The binder covered a mostly helical face of a polymerase beta nucleotidyltransferase domain-containing protein, where a small hydrophobic patch lay among charged and polar side chains. It was an 85-residue minibinder that set its first two helices against this surface.

Target sequence: MEMIKNREFDEILSDFAKNENAKIFIFGSRARGDNYPASDIDIGILFEPGSADARFKISLIKEKFENSNIPQKVDVVNLNEVSENFKSEIMRDAVPWKG

Starting binder: MSAEELERMLRDLYELLAKFAKRFDRGELSEEDMKRFVELFKDYRAHLEGWYRRFPGNEEIARAIEALMELLDDLYERIKAALAQ

This is the structural model for those sequences.
């Protein structure tokens, strides 16, 4: 798996992981290792039960990425809200993100 | 949601809006960026209004939310004006 090398990317995810009761995964081509440097960054977030305002928190982190210096498109998926089939596809290759 | 969690989210939102406003002032926002903001405005304002009601008597939270709604409304009006040009 090819890791993303960008300090702002790491800072945004680390702040999220520190403050939220959720698990973070990298999925898609970067998790499989068949990406190009310019490929999108696919992030899956799985909130633990009892998490409040998850939809707003997803919107906020998406906007943080959009307002950052990260050149790749960052796609953030709420794993609690996708179909079971899509979740199964994502999780097949997903790798836990560790800050 | 605790008051501490809300205070953190309000700070995060303030920092985000401040960055967005600076980019707007510098002419660094694309039309797509501005249209995205217009779409998010209603949702973000509704959340601030809801949180305002959930923490009655907490003066710090109330002031922070009021400041954020003013910033949000001001930025919204300016961006809408820019999109109309």
């Amino acid at each position: 798996m090819e890791m993303i090398k960008n300090r702002e990317f790491d800072e945004i995810l680390s702040d999220f992981a520190k403050n939220e009761n959720a698990k973070i995964f990298i999925f898609g081509s970067r998790a499989r290792g068949d990406n190009y440097p310019a490929s999108d960054i696919d992030i899956g977030i799985l909130f633990e039960p009892g998490s409040a305002d998850a939809r707003f928190k997803i919107s906020l982190i998406k906007e943080k990425f959009e307002n950052s210096n990260i050149p790749q498109k960052v796609d953030v998926v709420n794993l609690n809200e996708v179909s079971e089939n899509f979740k199964s596809e994502i999780m097949r290759d997903a790798v836990p993100w560790k800050g | 949601m605790s008051a501490e969690e809300l205070e953190r989210m309000l700070r995060d939102l303030y920092e985000l809006l401040a960055k967005f406003a600076k980019r707007f002032d510098r002419g660094e926002l694309s039309e797509e960026d501005m249209k995205r903001f217009v779409e998010l405005f209603k949702d973000y304002r509704a959340h601030l209004e809801g949180w305002y009601r959930r923490f009655p008597g907490n003066e710090e939270i109330a002031r922070a939310i009021e400041a954020l709604m003013e910033l949000l409304d001001d930025l919204y009006e300016r961006i809408k004006a820019a999109l109309a040009q």

All structures and outcomes here were computed, not measured, so every statement about binding is a prediction. Each mutant was made from the best design so far, called the parent, and compared with it.

The first mutant carried F20K, replacing a helix 1 phenylalanine that rested against the target's N67. The predicted effect on binding was detrimental, and the parent stayed. The lysine formed a salt bridge with target E63, but neither it nor binder L16 packed against N67. An exposed charge pair was probably poor compensation for the ring's packing.

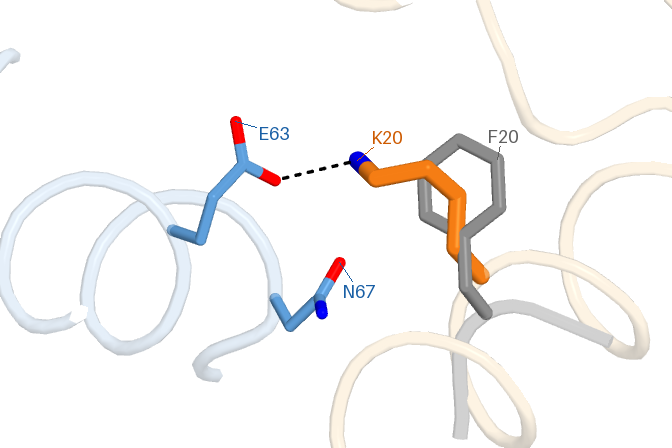
F20K beside target E63 and N67, with the old side chain in gray, the new one in orange and target residues in blue. In every panel, a dashed line is a polar contact in that particular model; the discussion ignores those that don't recur across predictions.

Next came R8E with R36I. On helix 1, R8 had hydrogen-bonded to target N19, while on helix 2, R36 had formed salt bridges with target E63 and E66. Together the mutations sharply lowered predicted affinity and were dropped. The mutant could not be placed reliably on the target. Removing a positive charge beside two glutamates was a plausible cause, though R8E may have contributed.

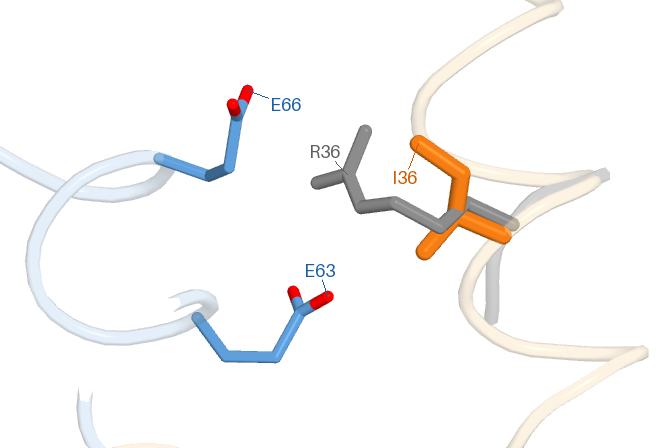
R36I near target E63 and E66, with the mutant laid onto the parent's pose.

F20Y added a hydroxyl to the ring that lay against target N67. It yielded a binder predicted to grip more firmly, which became the parent. The tyrosine kept the N67 packing and gained a hydrogen bond to target E63. Unlike lysine, it apparently could reach the glutamate without giving up the original contact.

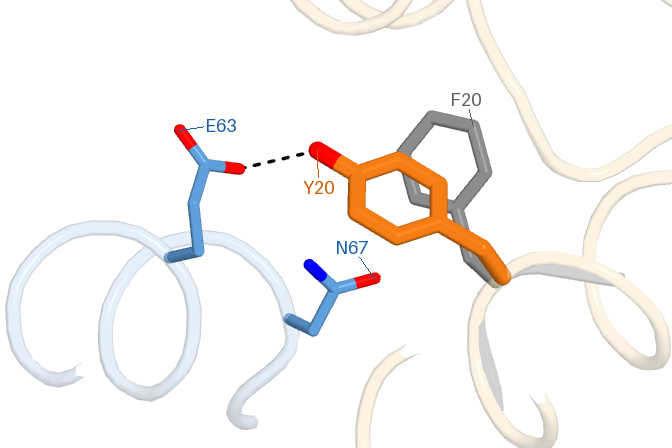
F20Y with target E63 and N67.

L16R and R36H changed a helix 1 leucine nestled against target L60, E63 and N67, and the arginine paired with target E63 and E66. Their computed effect was strongly detrimental, and neither was kept. The binder adopted a different pose, with R16 against target K73 and hydrogen-bonded to the backbone of P71, while H36 grazed target K5 and N6. Putting a charge in a packed position while removing salt bridges probably made the original site less suitable.

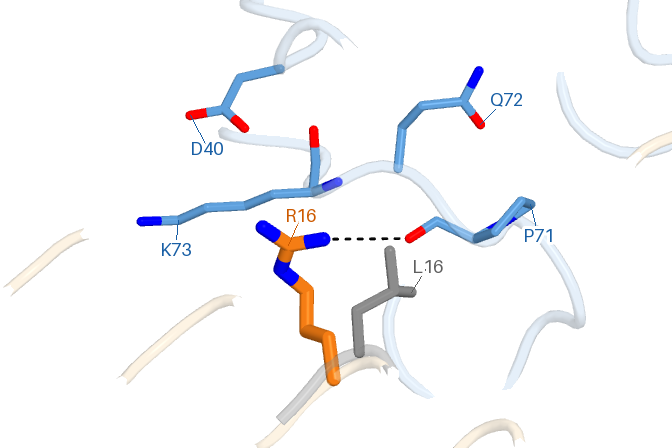
L16R among target D40, P71, Q72 and K73, with the parent laid onto the mutant's pose.

M1V and L16Y altered the binder's first residue, which brushed target A52 and D53, and the same leucine beside target L60, E63 and N67. The pair greatly lowered predicted affinity and was discarded. No dependable pose emerged. Tyrosine may have been too bulky for the leucine's space, but its effect was not isolated.

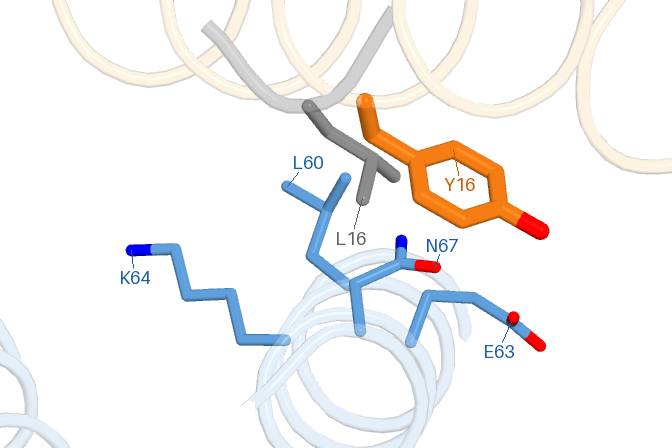
L16Y with target L60, E63, K64 and N67.

R8M came with H47V. In this parent, R8 only skimmed target N19, and H47 on helix 2 leaned on target F56. The resulting binder was predicted to hold far less firmly, so the parent remained. Methionine packed against N19 and valine still met F56, although binder L16 and Y44 lost their packing on target N67 and S59, respectively. These modest changes did not readily explain so large a drop.

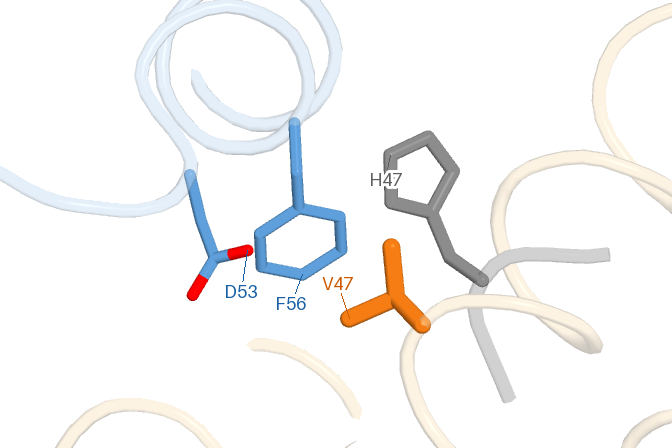
H47V with target D53 and F56.

D12E lengthened a helix 1 aspartate that formed a salt bridge with target K64 but sat near the like-charged target D15. Alongside it, D43F replaced a helix 2 aspartate with no lasting target contact. The predicted effect was favorable, and both mutations joined F20Y in the parent. E12 kept the salt bridge without the close approach to D15, while F43 packed against target R55, F56 and S59. Reduced repulsion, added packing or both could have accounted for the gain.

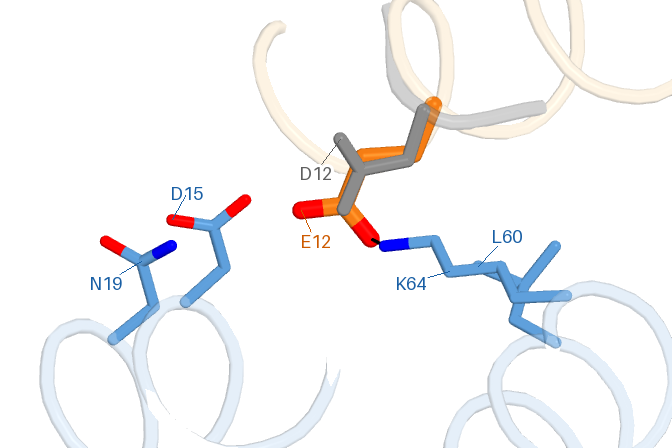
D12E with target D15, N19, L60 and K64.

M9W and R36K replaced a helix 1 methionine lying on target F56 and K57, and the arginine bridging target E63 and E66. They lowered modelled affinity steeply and were set aside. The mutant had no trustworthy placement on the target. Tryptophan may have overfilled the methionine's space, or lysine, despite its charge, may have spanned two glutamates less well than arginine.

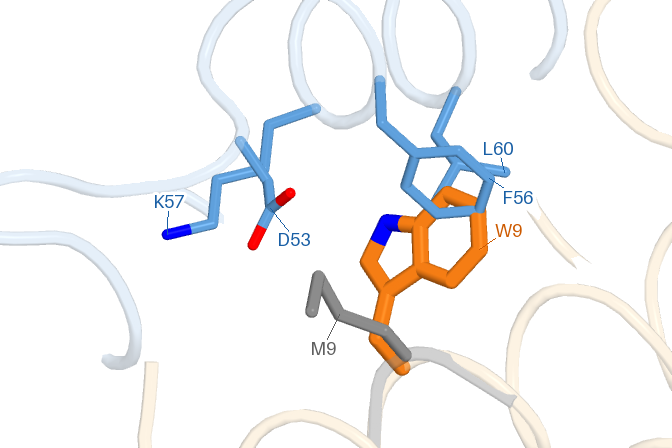
M9W near target D53, F56, K57 and L60, with the mutant laid onto the parent's pose.

Y20H and R23T changed neighbors on helix 1. Y20 had hydrogen-bonded to target E63 and rested on N67, while R23 had hydrogen-bonded to that same asparagine. This yielded a binder expected to grip much less firmly, and it was not retained. Histidine preserved the E63 bond, but neither new residue engaged N67, and binder R36 lost its salt bridge to target E66. These losses seemingly outweighed a salt bridge gained between binder R54 and target D53.

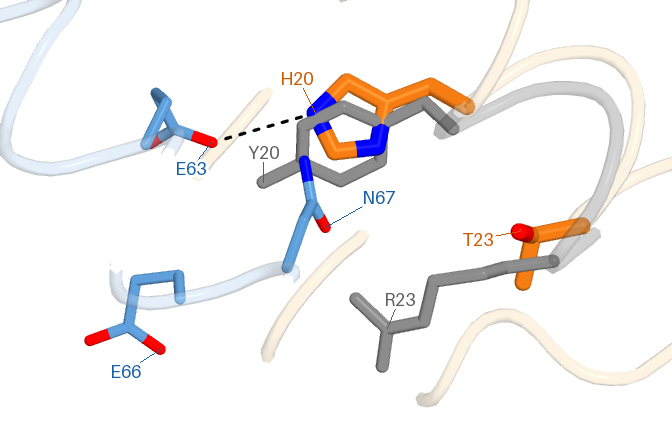
Y20H and R23T with target E63, E66 and N67.

M9L was paired with Y44W. M9 had covered target F56 and K57, while Y44 on helix 2 had packed against target F56 and S59 and hydrogen-bonded to the serine. The effect on computed binding was favorable, and both mutations entered the parent. Leucine kept the methionine's contacts. Tryptophan retained the S59 bond and spread across target F56, L60 and E63, and binder L16 gained packing on target L60 and K64. The broader ring plausibly filled the interface better, though the leucine may also have helped.

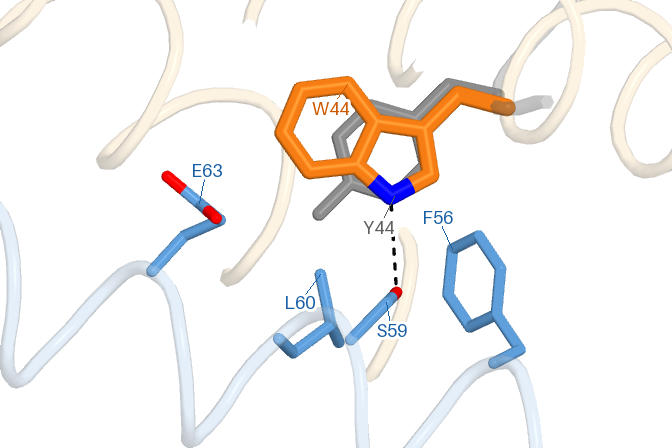
Y44W with target F56, S59, L60 and E63.

M1I and W44F then changed the terminal methionine, now resting on target D53, and the tryptophan touching target F56, S59, L60 and E63. They lowered predicted affinity, leaving the parent in place. Isoleucine only grazed target A52 and D53. Phenylalanine still met F56 and L60 but lost the E63 packing and the S59 bond, consistent with a smaller ring that has no hydrogen-bond donor.

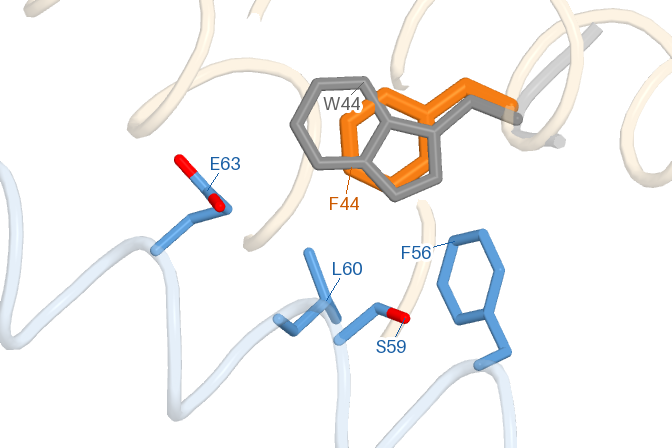
W44F with target F56, S59, L60 and E63.

E5Q neutralized a helix 1 glutamate that paired with target K57 while lying near the acidic target E20. With it, F43M replaced the ring against target R55, F56 and S59. The mutant was predicted to grip less firmly and was dropped. Glutamine made no persistent contact, and methionine reached R55 and S59 but not F56. Losing either the salt bridge or the aromatic contact could have outweighed the relief from repulsion.

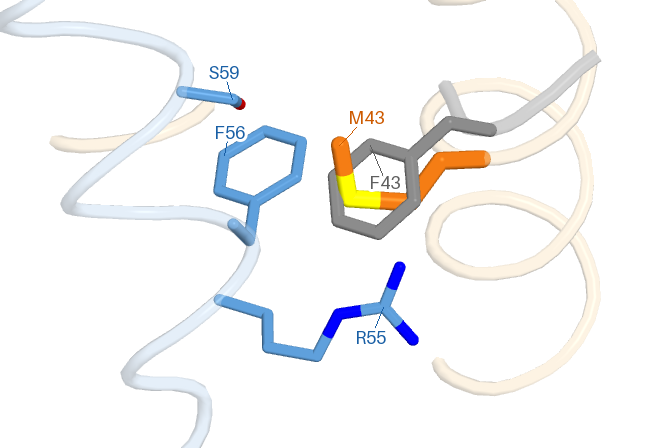
F43M with target R55, F56 and S59.

M1I appeared again, this time with L40V. M1 had packed against target D53, and L40 on helix 2 against target E63. The predicted effect was about neutral, and the parent was kept. Isoleucine scarcely reached D53, and the shorter valine had no stable partner, suggesting that neither original contact contributed much. This also pointed to W44F as the likelier cause of the loss when it accompanied M1I.

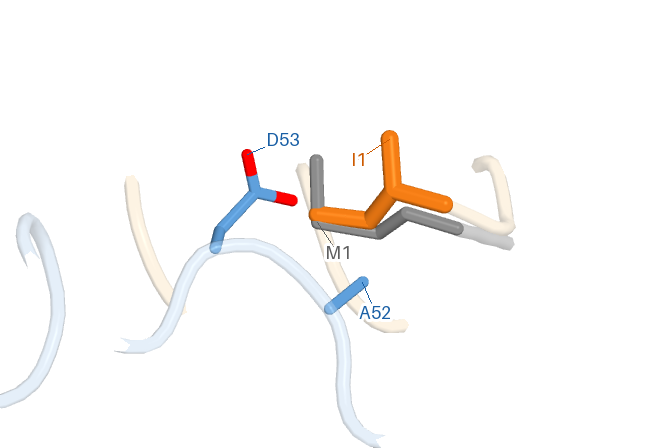
M1I with target A52 and D53.

M1H and E5Y put rings in place of the methionine on target D53 and the glutamate paired with target K57. They reduced computed affinity and were not carried forward. Histidine packed against target A52 and hydrogen-bonded to D53, while tyrosine lay on target K57 and hydrogen-bonded to both it and E20. Such bonds compete with water, and they may not have repaid the lost salt bridge.

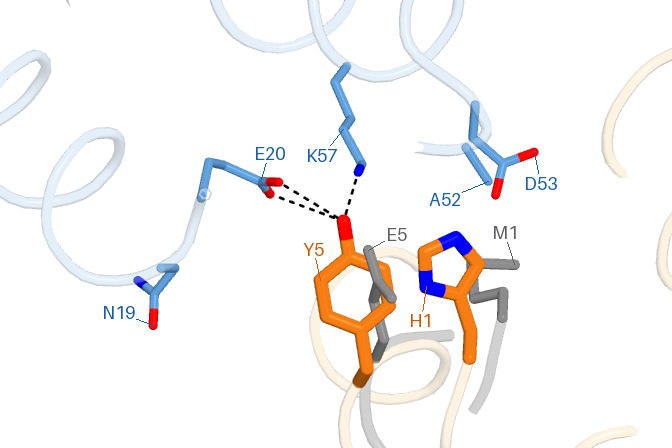
E5Y and M1H with target N19, E20, A52, D53 and K57.

R36M and H47R changed two helix 2 residues, the arginine engaging target E63 and E66 and the histidine on target F56. They yielded a binder with a weaker predicted grip, so the parent stood. R47 kept the F56 contact and added a salt bridge to target D53, but M36 made no consistent contact. The new charge pair apparently could not replace those lost at the glutamates.

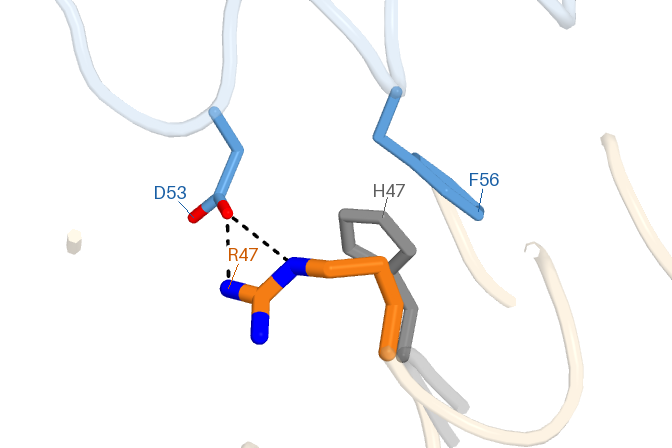
H47R with target D53 and F56.

M1Q and R8D replaced the methionine on target D53 and an arginine that now packed against target N19 and paired with E20, though close to the positive K57. The modelled effect was detrimental, and both were discarded. Glutamine hydrogen-bonded to D53, whereas aspartate only brushed N19. The lost packing and E20 salt bridge at binder position 8 offered the likeliest explanation.

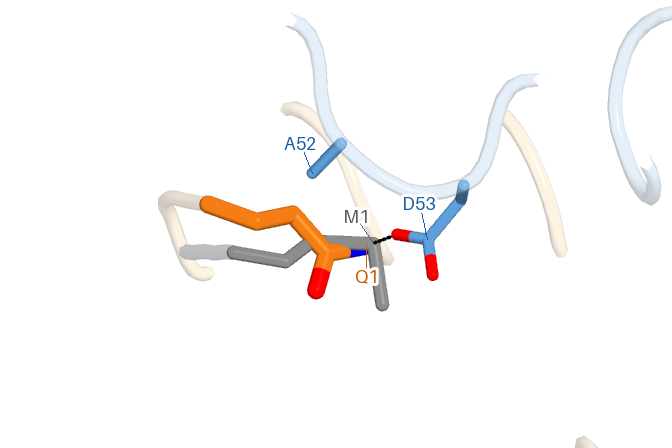
M1Q with target A52 and D53.

Y20K and W44F exchanged the tyrosine touching target E63 and N67 and the tryptophan touching target F56, S59, L60 and E63. The combination lowered predicted affinity, and the parent was retained. Lysine formed a salt bridge with E63 and a hydrogen bond with N67, and binder L16 and R23 gained contacts nearby, but phenylalanine touched only F56. The added polar contacts probably did not make up for the reduced aromatic packing.

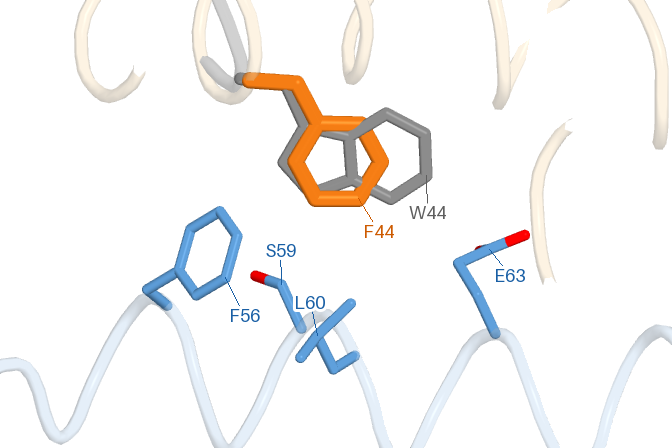
W44F beside target F56, S59, L60 and E63.

The best design overall carried M9L, D12E, F20Y, D43F and Y44W. It was predicted to bind far better than the starting design, with a confidently modelled interface.

Final binder: MSAEELERLLRELYELLAKYAKRFDRGELSEEDMKRFVELFKFWRAHLEGWYRRFPGNEEIARAIEALMELLDDLYERIKAALAQ

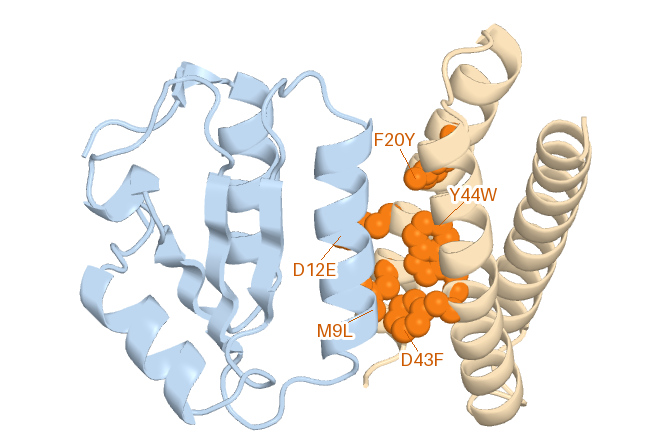
The whole final complex, with the target in pale blue, the binder in pale orange and the side chains that differ from the start as orange spheres.

Taken together, the predictions favored broad hydrophobic coverage of target F56 and L60. The binder supplied it with leucines at 9, 13 and 16, phenylalanine at 43, and a tryptophan at 44 that also hydrogen-bonded to target S59, supported by its own H47 and W51. Around target E63, E66 and N67, they favored tyrosine at binder position 20, for combined packing and hydrogen bonding, and arginines at 23 and 36. Complementary charges completed the rim, with binder E5 and E12 facing target K57 and K64, and binder R8 facing target E20.

Binder positions 1 and 40 tolerated conservative changes. The predictions disfavored mutants with bulky rings at 9 or 16, a charge at 16, lysine or histidine at 20, or phenylalanine at 44, along with every mutant that replaced E5, R8, R23, R36 or H47, although most of this evidence came from paired mutations. Above all, they favored adding contacts while preserving existing packing and salt bridges, and disfavored trading those away for new polar bonds.